Biochemist: Which surface of the target does this binder cover? The target is the chaperone NapD from Burkholderiales, and the binder is an 85-residue minibinder.

Target sequence: MTLPPTSGSSPPAELAPEIHIAGVLVHCRPAALARVERSVAALERAEPFQSSDDGKLVVVVESASSAGVVETIDAMRELPGVLDVSLVYQHAEPASSLEQEIDP

Starting binder: SEVKDFLKSAIKELIEKIKSSGKISDEEKERLLAKVKDIPFDDNIDYSDKEFKNIFADIADILAEEPEFTGIFLKLLKFAKEHMQ

Predicted starting complex, target first:
């Protein structure tokens, strides 16, 4: 069995000139905080950033699209121990802002 | 301390923004101000990373209710990135 003719190279990487960054607040019971932090950290686009001992967890979500932010928020709402997920802040930045890029 | 001064300023700015808002009712202002008052900020203690994190989360909780105040969240986030352990 031969492979069909290759379609050539890998698909070209789609350049996403923006990255969407969201600050998200997760409420959980204090006893569930460690479990919720681990579960959030396992999500591809989410990083636990700050937590309070009364069960509030600040999460930073980064995605190439606003849809990815929404998907990640929805995923957090389904995690065991999560009582509520609220979007606090969202904006888009040029993806180059994540590197020290010198613009003319 | 630098952390205490920052948190005090952020709480003061939040109070001013709530009081001056033209988008929320007086009843909502009173409720939000009561939540700010419940934040356990004490001028007499030295703030550690733990106290910062707790107060940041309390402020973020209030900000989640009123998106017009999101500039305060960005200030908190930038400060935390500089001082996070």

Structural biologist: It covers a largely hydrophobic face formed by the target's strands, plus a loop carrying the target's D53 and D54, using its third and fourth helices. Every structure and outcome here is computed, and none is confirmed by experiment.

Biochemist: Take A60→L in helix 3, where the alanine only grazes the target's L25, V58 and V88. Does it undermine what the starting design does well?

Structural biologist: Yes, severely, in the prediction. The candidate has no reliable placement on the target. Leucine's shape may fit poorly in this setting, though there are no dependable contacts to confirm that.

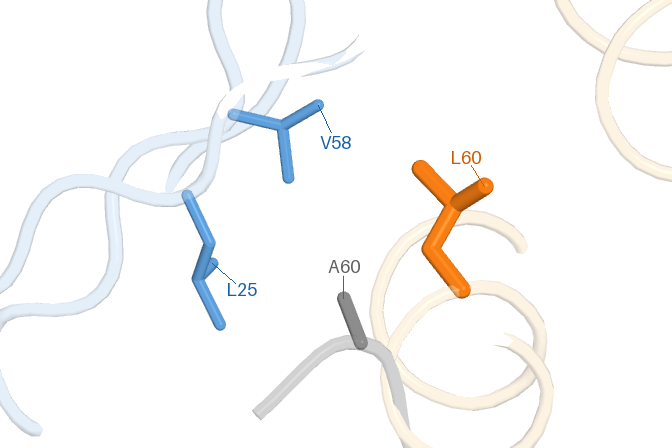
A60→L, with the old side chain in gray, the new one in orange, and target residues L25 and V58 in blue. These views use one predicted model apiece and draw its polar contacts as dashes; the text goes by what most predictions agree on, which may be fewer bonds.

Biochemist: The binder's A57 rests against the target's K56. Briefly, what does A57→H do to binding?

Structural biologist: It greatly impairs predicted binding, leaving the docking uncertain. I suspect there is too little room for a histidine ring.

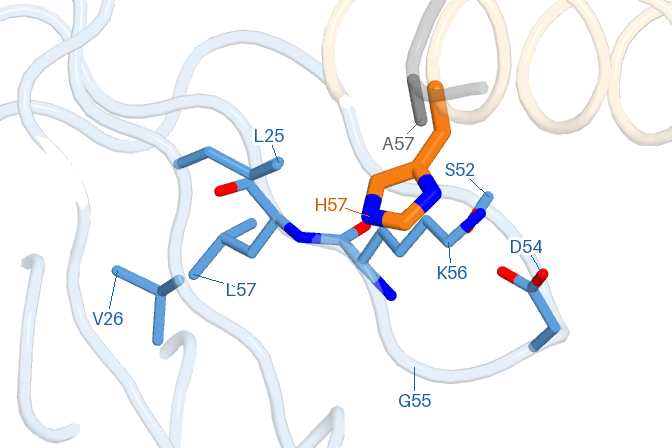
A57→H, overlaid on the earlier design's pose, with target residues including L25, S52, D54 and K56.

Biochemist: In helix 4, L74 leans on the target's Y89. After L74→P, does the binder bind more or less avidly?

Structural biologist: More avidly, the prediction suggests. Proline still meets Y89, while binder F56 gains contact with target V58, and binder L63 with target V88. Proline constrains the backbone and may adjust how the helices sit. This candidate becomes the current lead.

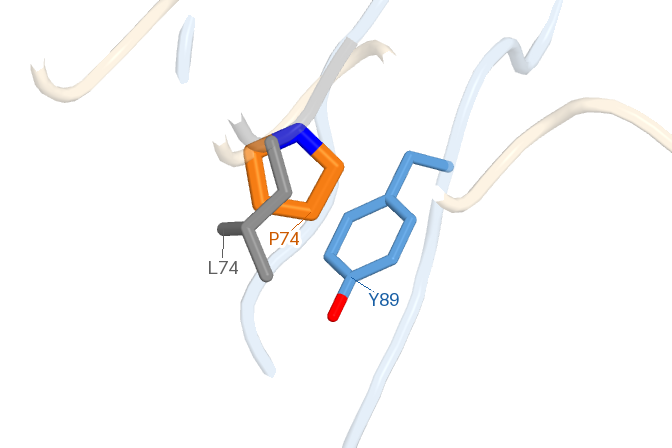
L74→P beside the target's Y89.

Biochemist: F73 in helix 4 lies over the target's G23, V58, V88 and Y89. Does F73→W undermine the current lead?

Structural biologist: Yes, predicted binding falls. Tryptophan keeps the same partners, and binder M84 even reaches target Q50, so the contacts don't explain the decline. Perhaps the larger ring fits less comfortably.

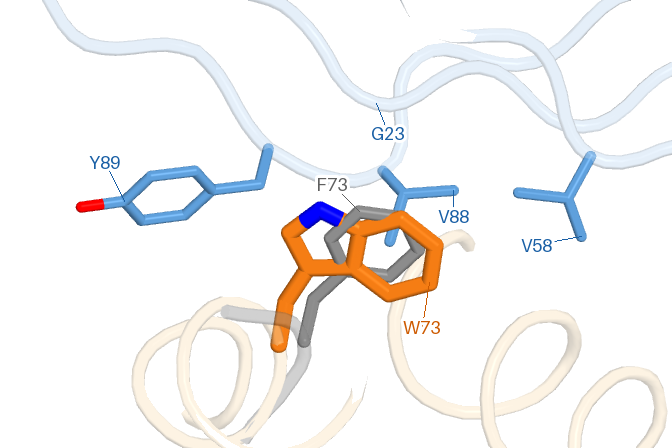
F73→W among the target's G23, V58, V88 and Y89.

Biochemist: A turn along, L77 touches the target's F49 and V60. What is the effect of L77→R?

Structural biologist: It impairs modelled binding, and no trustworthy bound arrangement emerges. Burying a charge against those nonpolar residues is probably costly.

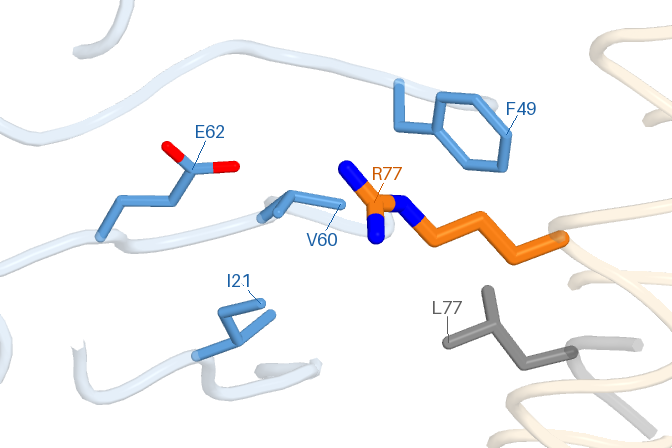
L77→R with the target's I21, F49, V60 and E62.

Biochemist: T70 in helix 4 sits against the target's V88 and Y89. Is binding more or less avid after T70→L?

Structural biologist: Far less avid, by prediction. The binder's position becomes uncertain, possibly because this spot cannot accommodate a longer side chain.

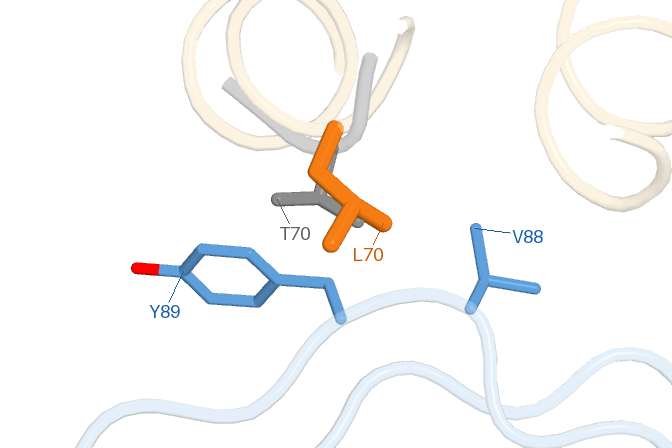
T70→L near the target's V88 and Y89.

Biochemist: In the current lead, A60 just brushes the target's L25 and V88. Does A60→I undermine what is already there?

Structural biologist: No, it builds on it, with a large predicted gain. Isoleucine nestles against the target's L25, V58 and V88. Binder K50 now presses against target D53, and binder M84 gains a backbone hydrogen bond with target Q50, although binder L63 eases off V88. Since leucine fares badly in the starting design, isoleucine's branching near the backbone may matter, but P74 also differs between those candidates. The current lead now carries P74 and I60.

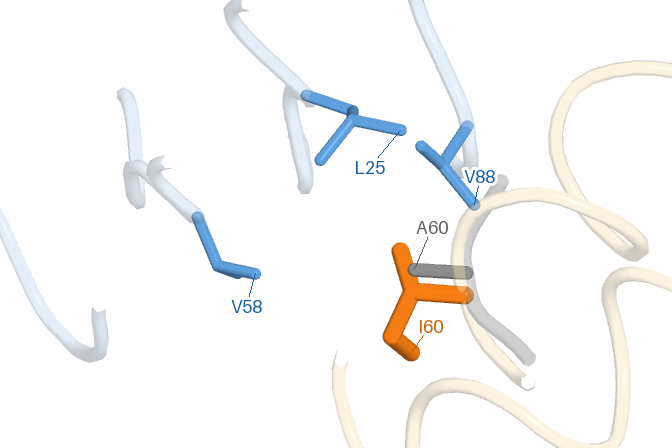
A60→I with the target's L25, V58 and V88.

Biochemist: N54 in helix 3 hydrogen-bonds to both the backbone and side chain of the target's D53. In short, N54→T and binding?

Structural biologist: Heavily impaired, as computed. Threonine loses those bonds and only skims target S52. Binder K50 also loses its close fit against D53, and binder M84 its bond with target Q50. Asparagine's amide seems to have the reach and geometry this loop needs.

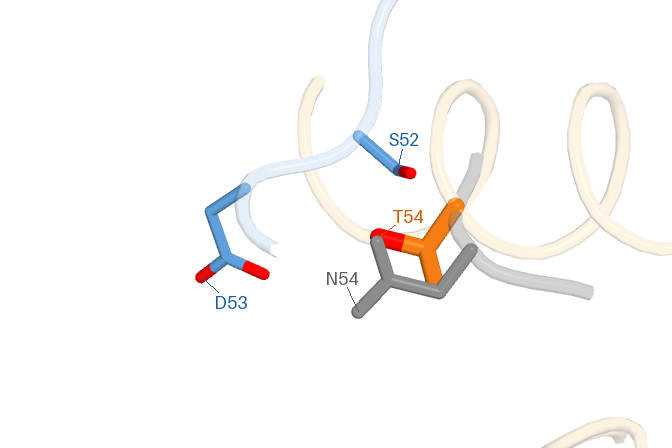
N54→T beside the target's S52 and D53.

Biochemist: L63 in helix 3 has only a glancing contact with the target's V88. Does L63→K make binding tighter or looser?

Structural biologist: Much looser, the prediction says, with no dependable docking. Lysine may bring charge too near a hydrophobic patch, or disturb the binder's own core.

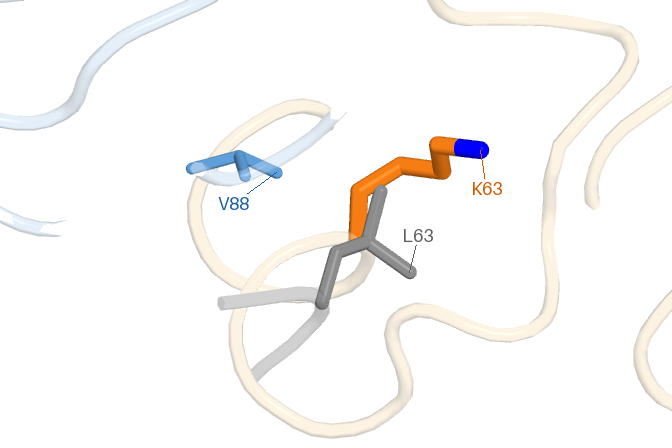
L63→K near the target's V88.

Biochemist: The binder's T70 now rests on the target's Y89. Does T70→S undercut the current lead?

Structural biologist: No, it improves predicted binding. Serine makes only faint contact with the target's V88 and Y89, while binder N54 settles closer against target D53. Taken with the leucine result, this suggests a small residue here lets the rest seat better. S70 joins P74 and I60 in the current lead.

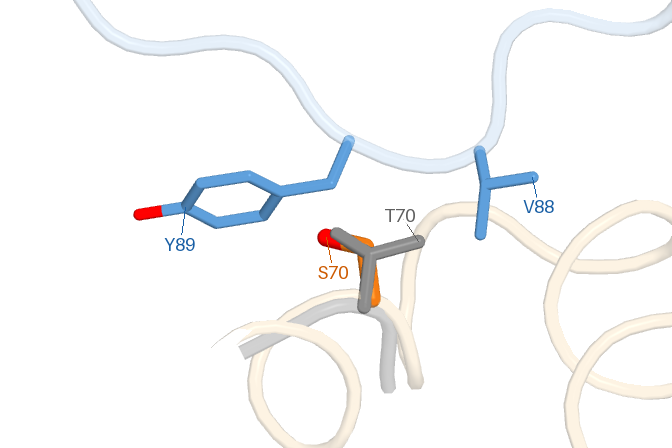
T70→S with the target's V88 and Y89.

Biochemist: A80 in helix 4 contacts the target's F49. How does A80→T affect binding?

Structural biologist: It is expected to impair it. Threonine touches both F49 and Q50 on the target, but binder N54 loses its snug fit with target S52 and D53, and binder M84 its bond with Q50. The added bulk may nudge the binder away from the loop.

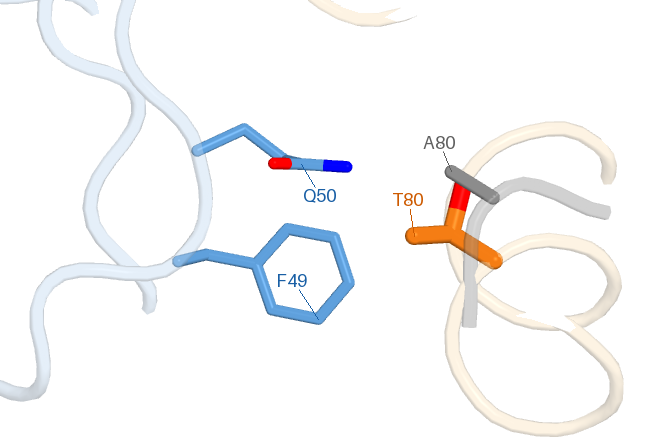
A80→T beside the target's F49 and Q50.

Biochemist: K53 in helix 3 lies along the target's Q50. More or less avid after K53→R?

Structural biologist: Apparently neither, as predicted binding is about the same. Arginine keeps the Q50 contact, though binder F73 slips off target V58. Either long, positive side chain seems to serve, and the current lead keeps lysine.

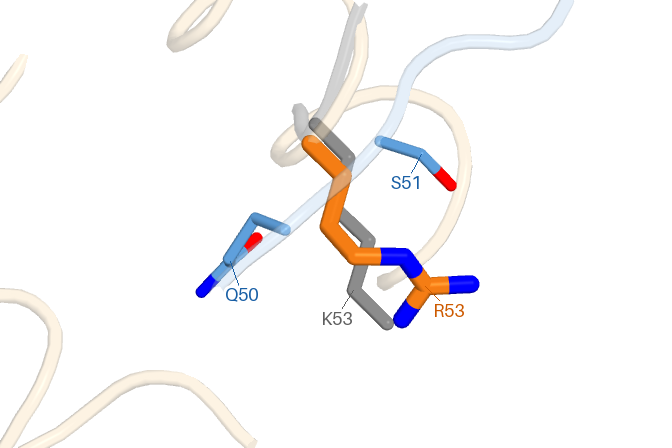
K53→R with the target's Q50 and S51.

Biochemist: The binder's I60 sits against the target's L25, V58 and V88. Does the mutation I60→L undermine the current lead?

Structural biologist: Yes, computed binding weakens. This time leucine docks against those same residues, and binder L63 regains V88, but binder F73 loses V58 and binder M84 its bond with target Q50. The two side chains are isomers, so shape is the likely difference.

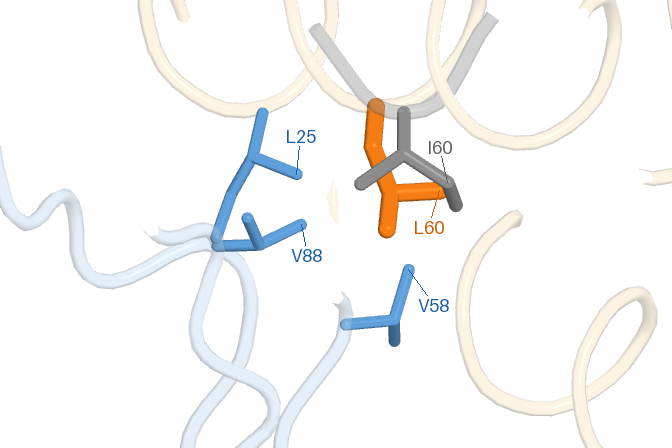
I60→L among the target's L25, V58 and V88.

Biochemist: A64 in helix 3 lightly touches the target's L25, S86, L87 and V88. Briefly, A64→Y and binding?

Structural biologist: Sharply impaired, in the prediction, and the candidate cannot be placed with confidence. The space around that alanine is probably too shallow for tyrosine.

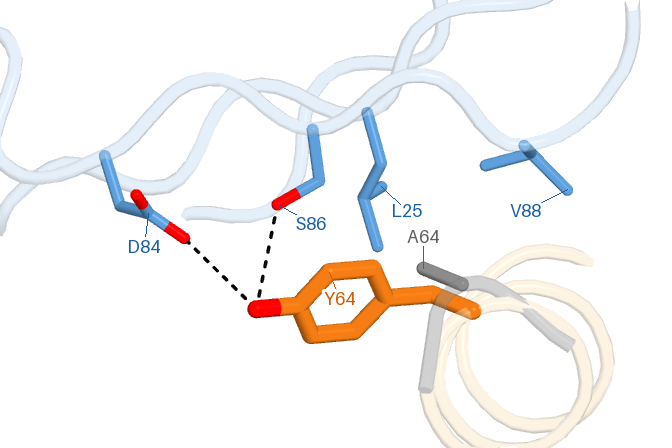
A64→Y with the target's L25, D84, S86 and V88.

Biochemist: Back to the binder's F73, covering the target's G23, V58, V88 and Y89. After F73→A, does it bind more or less avidly?

Structural biologist: Far less avidly, as modelled. Alanine reaches only Y89, while binder N54 loosens against target D53 and binder L77 leaves target V60. The target's G23 has no side chain, which likely leaves a hollow that phenylalanine fills better than either alanine or tryptophan.

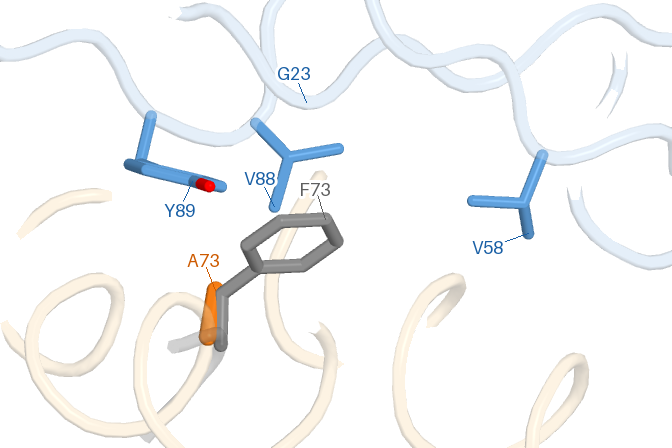
F73→A with the target's G23, V58, V88 and Y89.

Biochemist: And I60→A, where the binder's isoleucine spans the target's L25, V58 and V88? Does that undermine the current lead?

Structural biologist: Yes, the predicted loss is large. Alanine retains only L25, and the bond from binder M84 to target Q50 disappears, although binder L63 returns to V88. Even with S70 present, this site appears to need isoleucine's bulk as well as its shape.

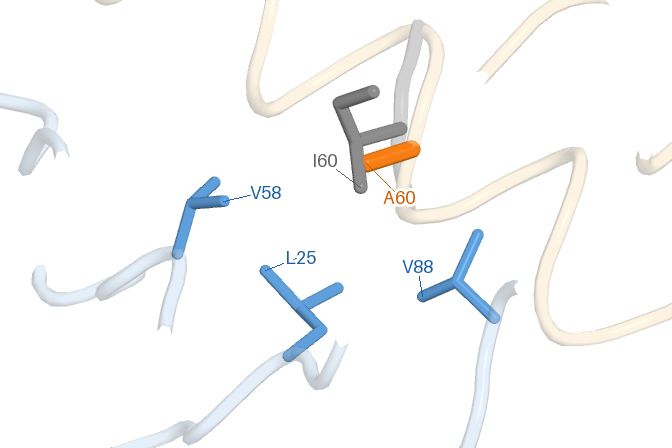
I60→A near the target's L25, V58 and V88.

Biochemist: The binder's L77 bridges the target's F49 and V60. What does L77→A do to binding?

Structural biologist: It strongly impairs predicted binding. Alanine keeps F49 but misses V60, and binder M84 again loses its bond with target Q50. Together with the arginine result, that suggests a need for both reach and nonpolar character.

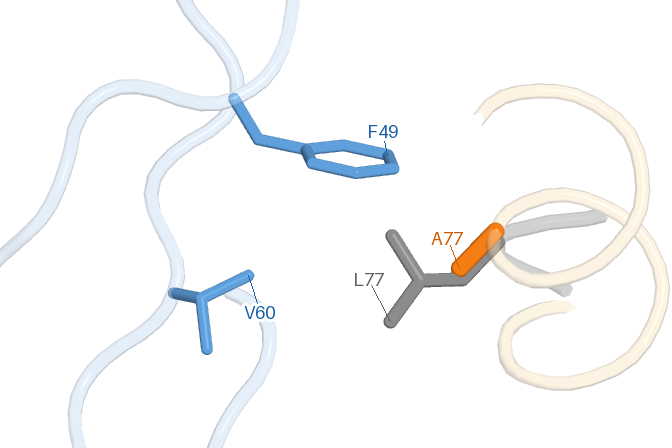
L77→A beside the target's F49 and V60.

Biochemist: D58 in helix 3 forms a salt bridge with the target's K56 and sits near the like charge of the target's D54. Is binding more or less avid with D58→Q?

Structural biologist: Much less avid, according to the prediction. Glutamine hardly reaches K56. Binder N54 loses its close fit and side-chain hydrogen bond with target D53, and binder M84 its bond with target Q50. The salt bridge seems to outweigh any repulsion, and may steady the neighboring contacts.

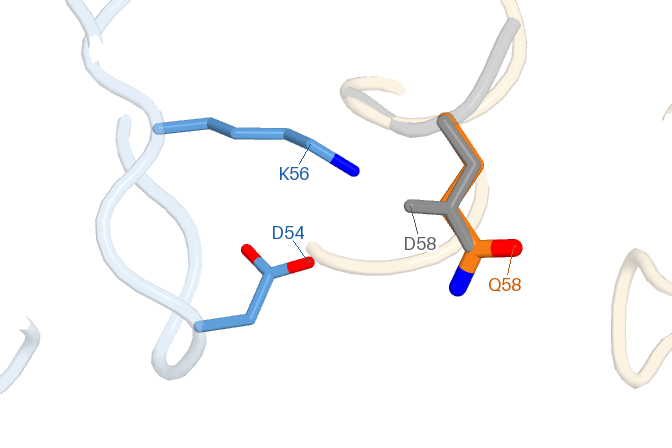
D58→Q with the target's D54 and K56.

Biochemist: Which design comes out best overall?

Structural biologist: The one carrying A60→I, T70→S and L74→P. Its predicted binding is far better than the starting design's, and its interface is modelled with confidence.

Final binder: SEVKDFLKSAIKELIEKIKSSGKISDEEKERLLAKVKDIPFDDNIDYSDKEFKNIFADIIDILAEEPEFSGIFPKLLKFAKEHMQ

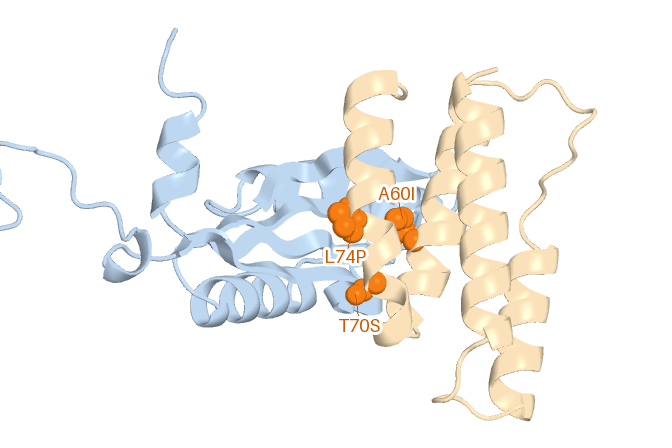
The final complex, with the target in pale blue, the binder in pale orange, and the side chains from A60→I, T70→S and L74→P as orange spheres.

Biochemist: So what does this target want from a binder?

Structural biologist: The predictions favor a closely fitted hydrophobic center: isoleucine at binder position 60 against the target's L25, V58 and V88, phenylalanine at 73 over the target's G23, and leucine at 77 reaching the target's F49 and V60. Near the target's Y89, they favor proline at 74 and a small serine at 70.

On the polar side, they favor asparagine at binder position 54 to hydrogen-bond with target D53, and aspartate at 58 to pair with target K56, while binder position 53 accepts lysine or arginine. The binder's K50 and D61 also form salt bridges, with target D53 and K56 respectively, though no mutation tests them.

The things to avoid in the binder, on these predictions, are extra bulk at 57, 64, 70, 73 and 80, positive charge at 63 and 77, leucine at 60, and trimming 60, 73 or 77 to alanine.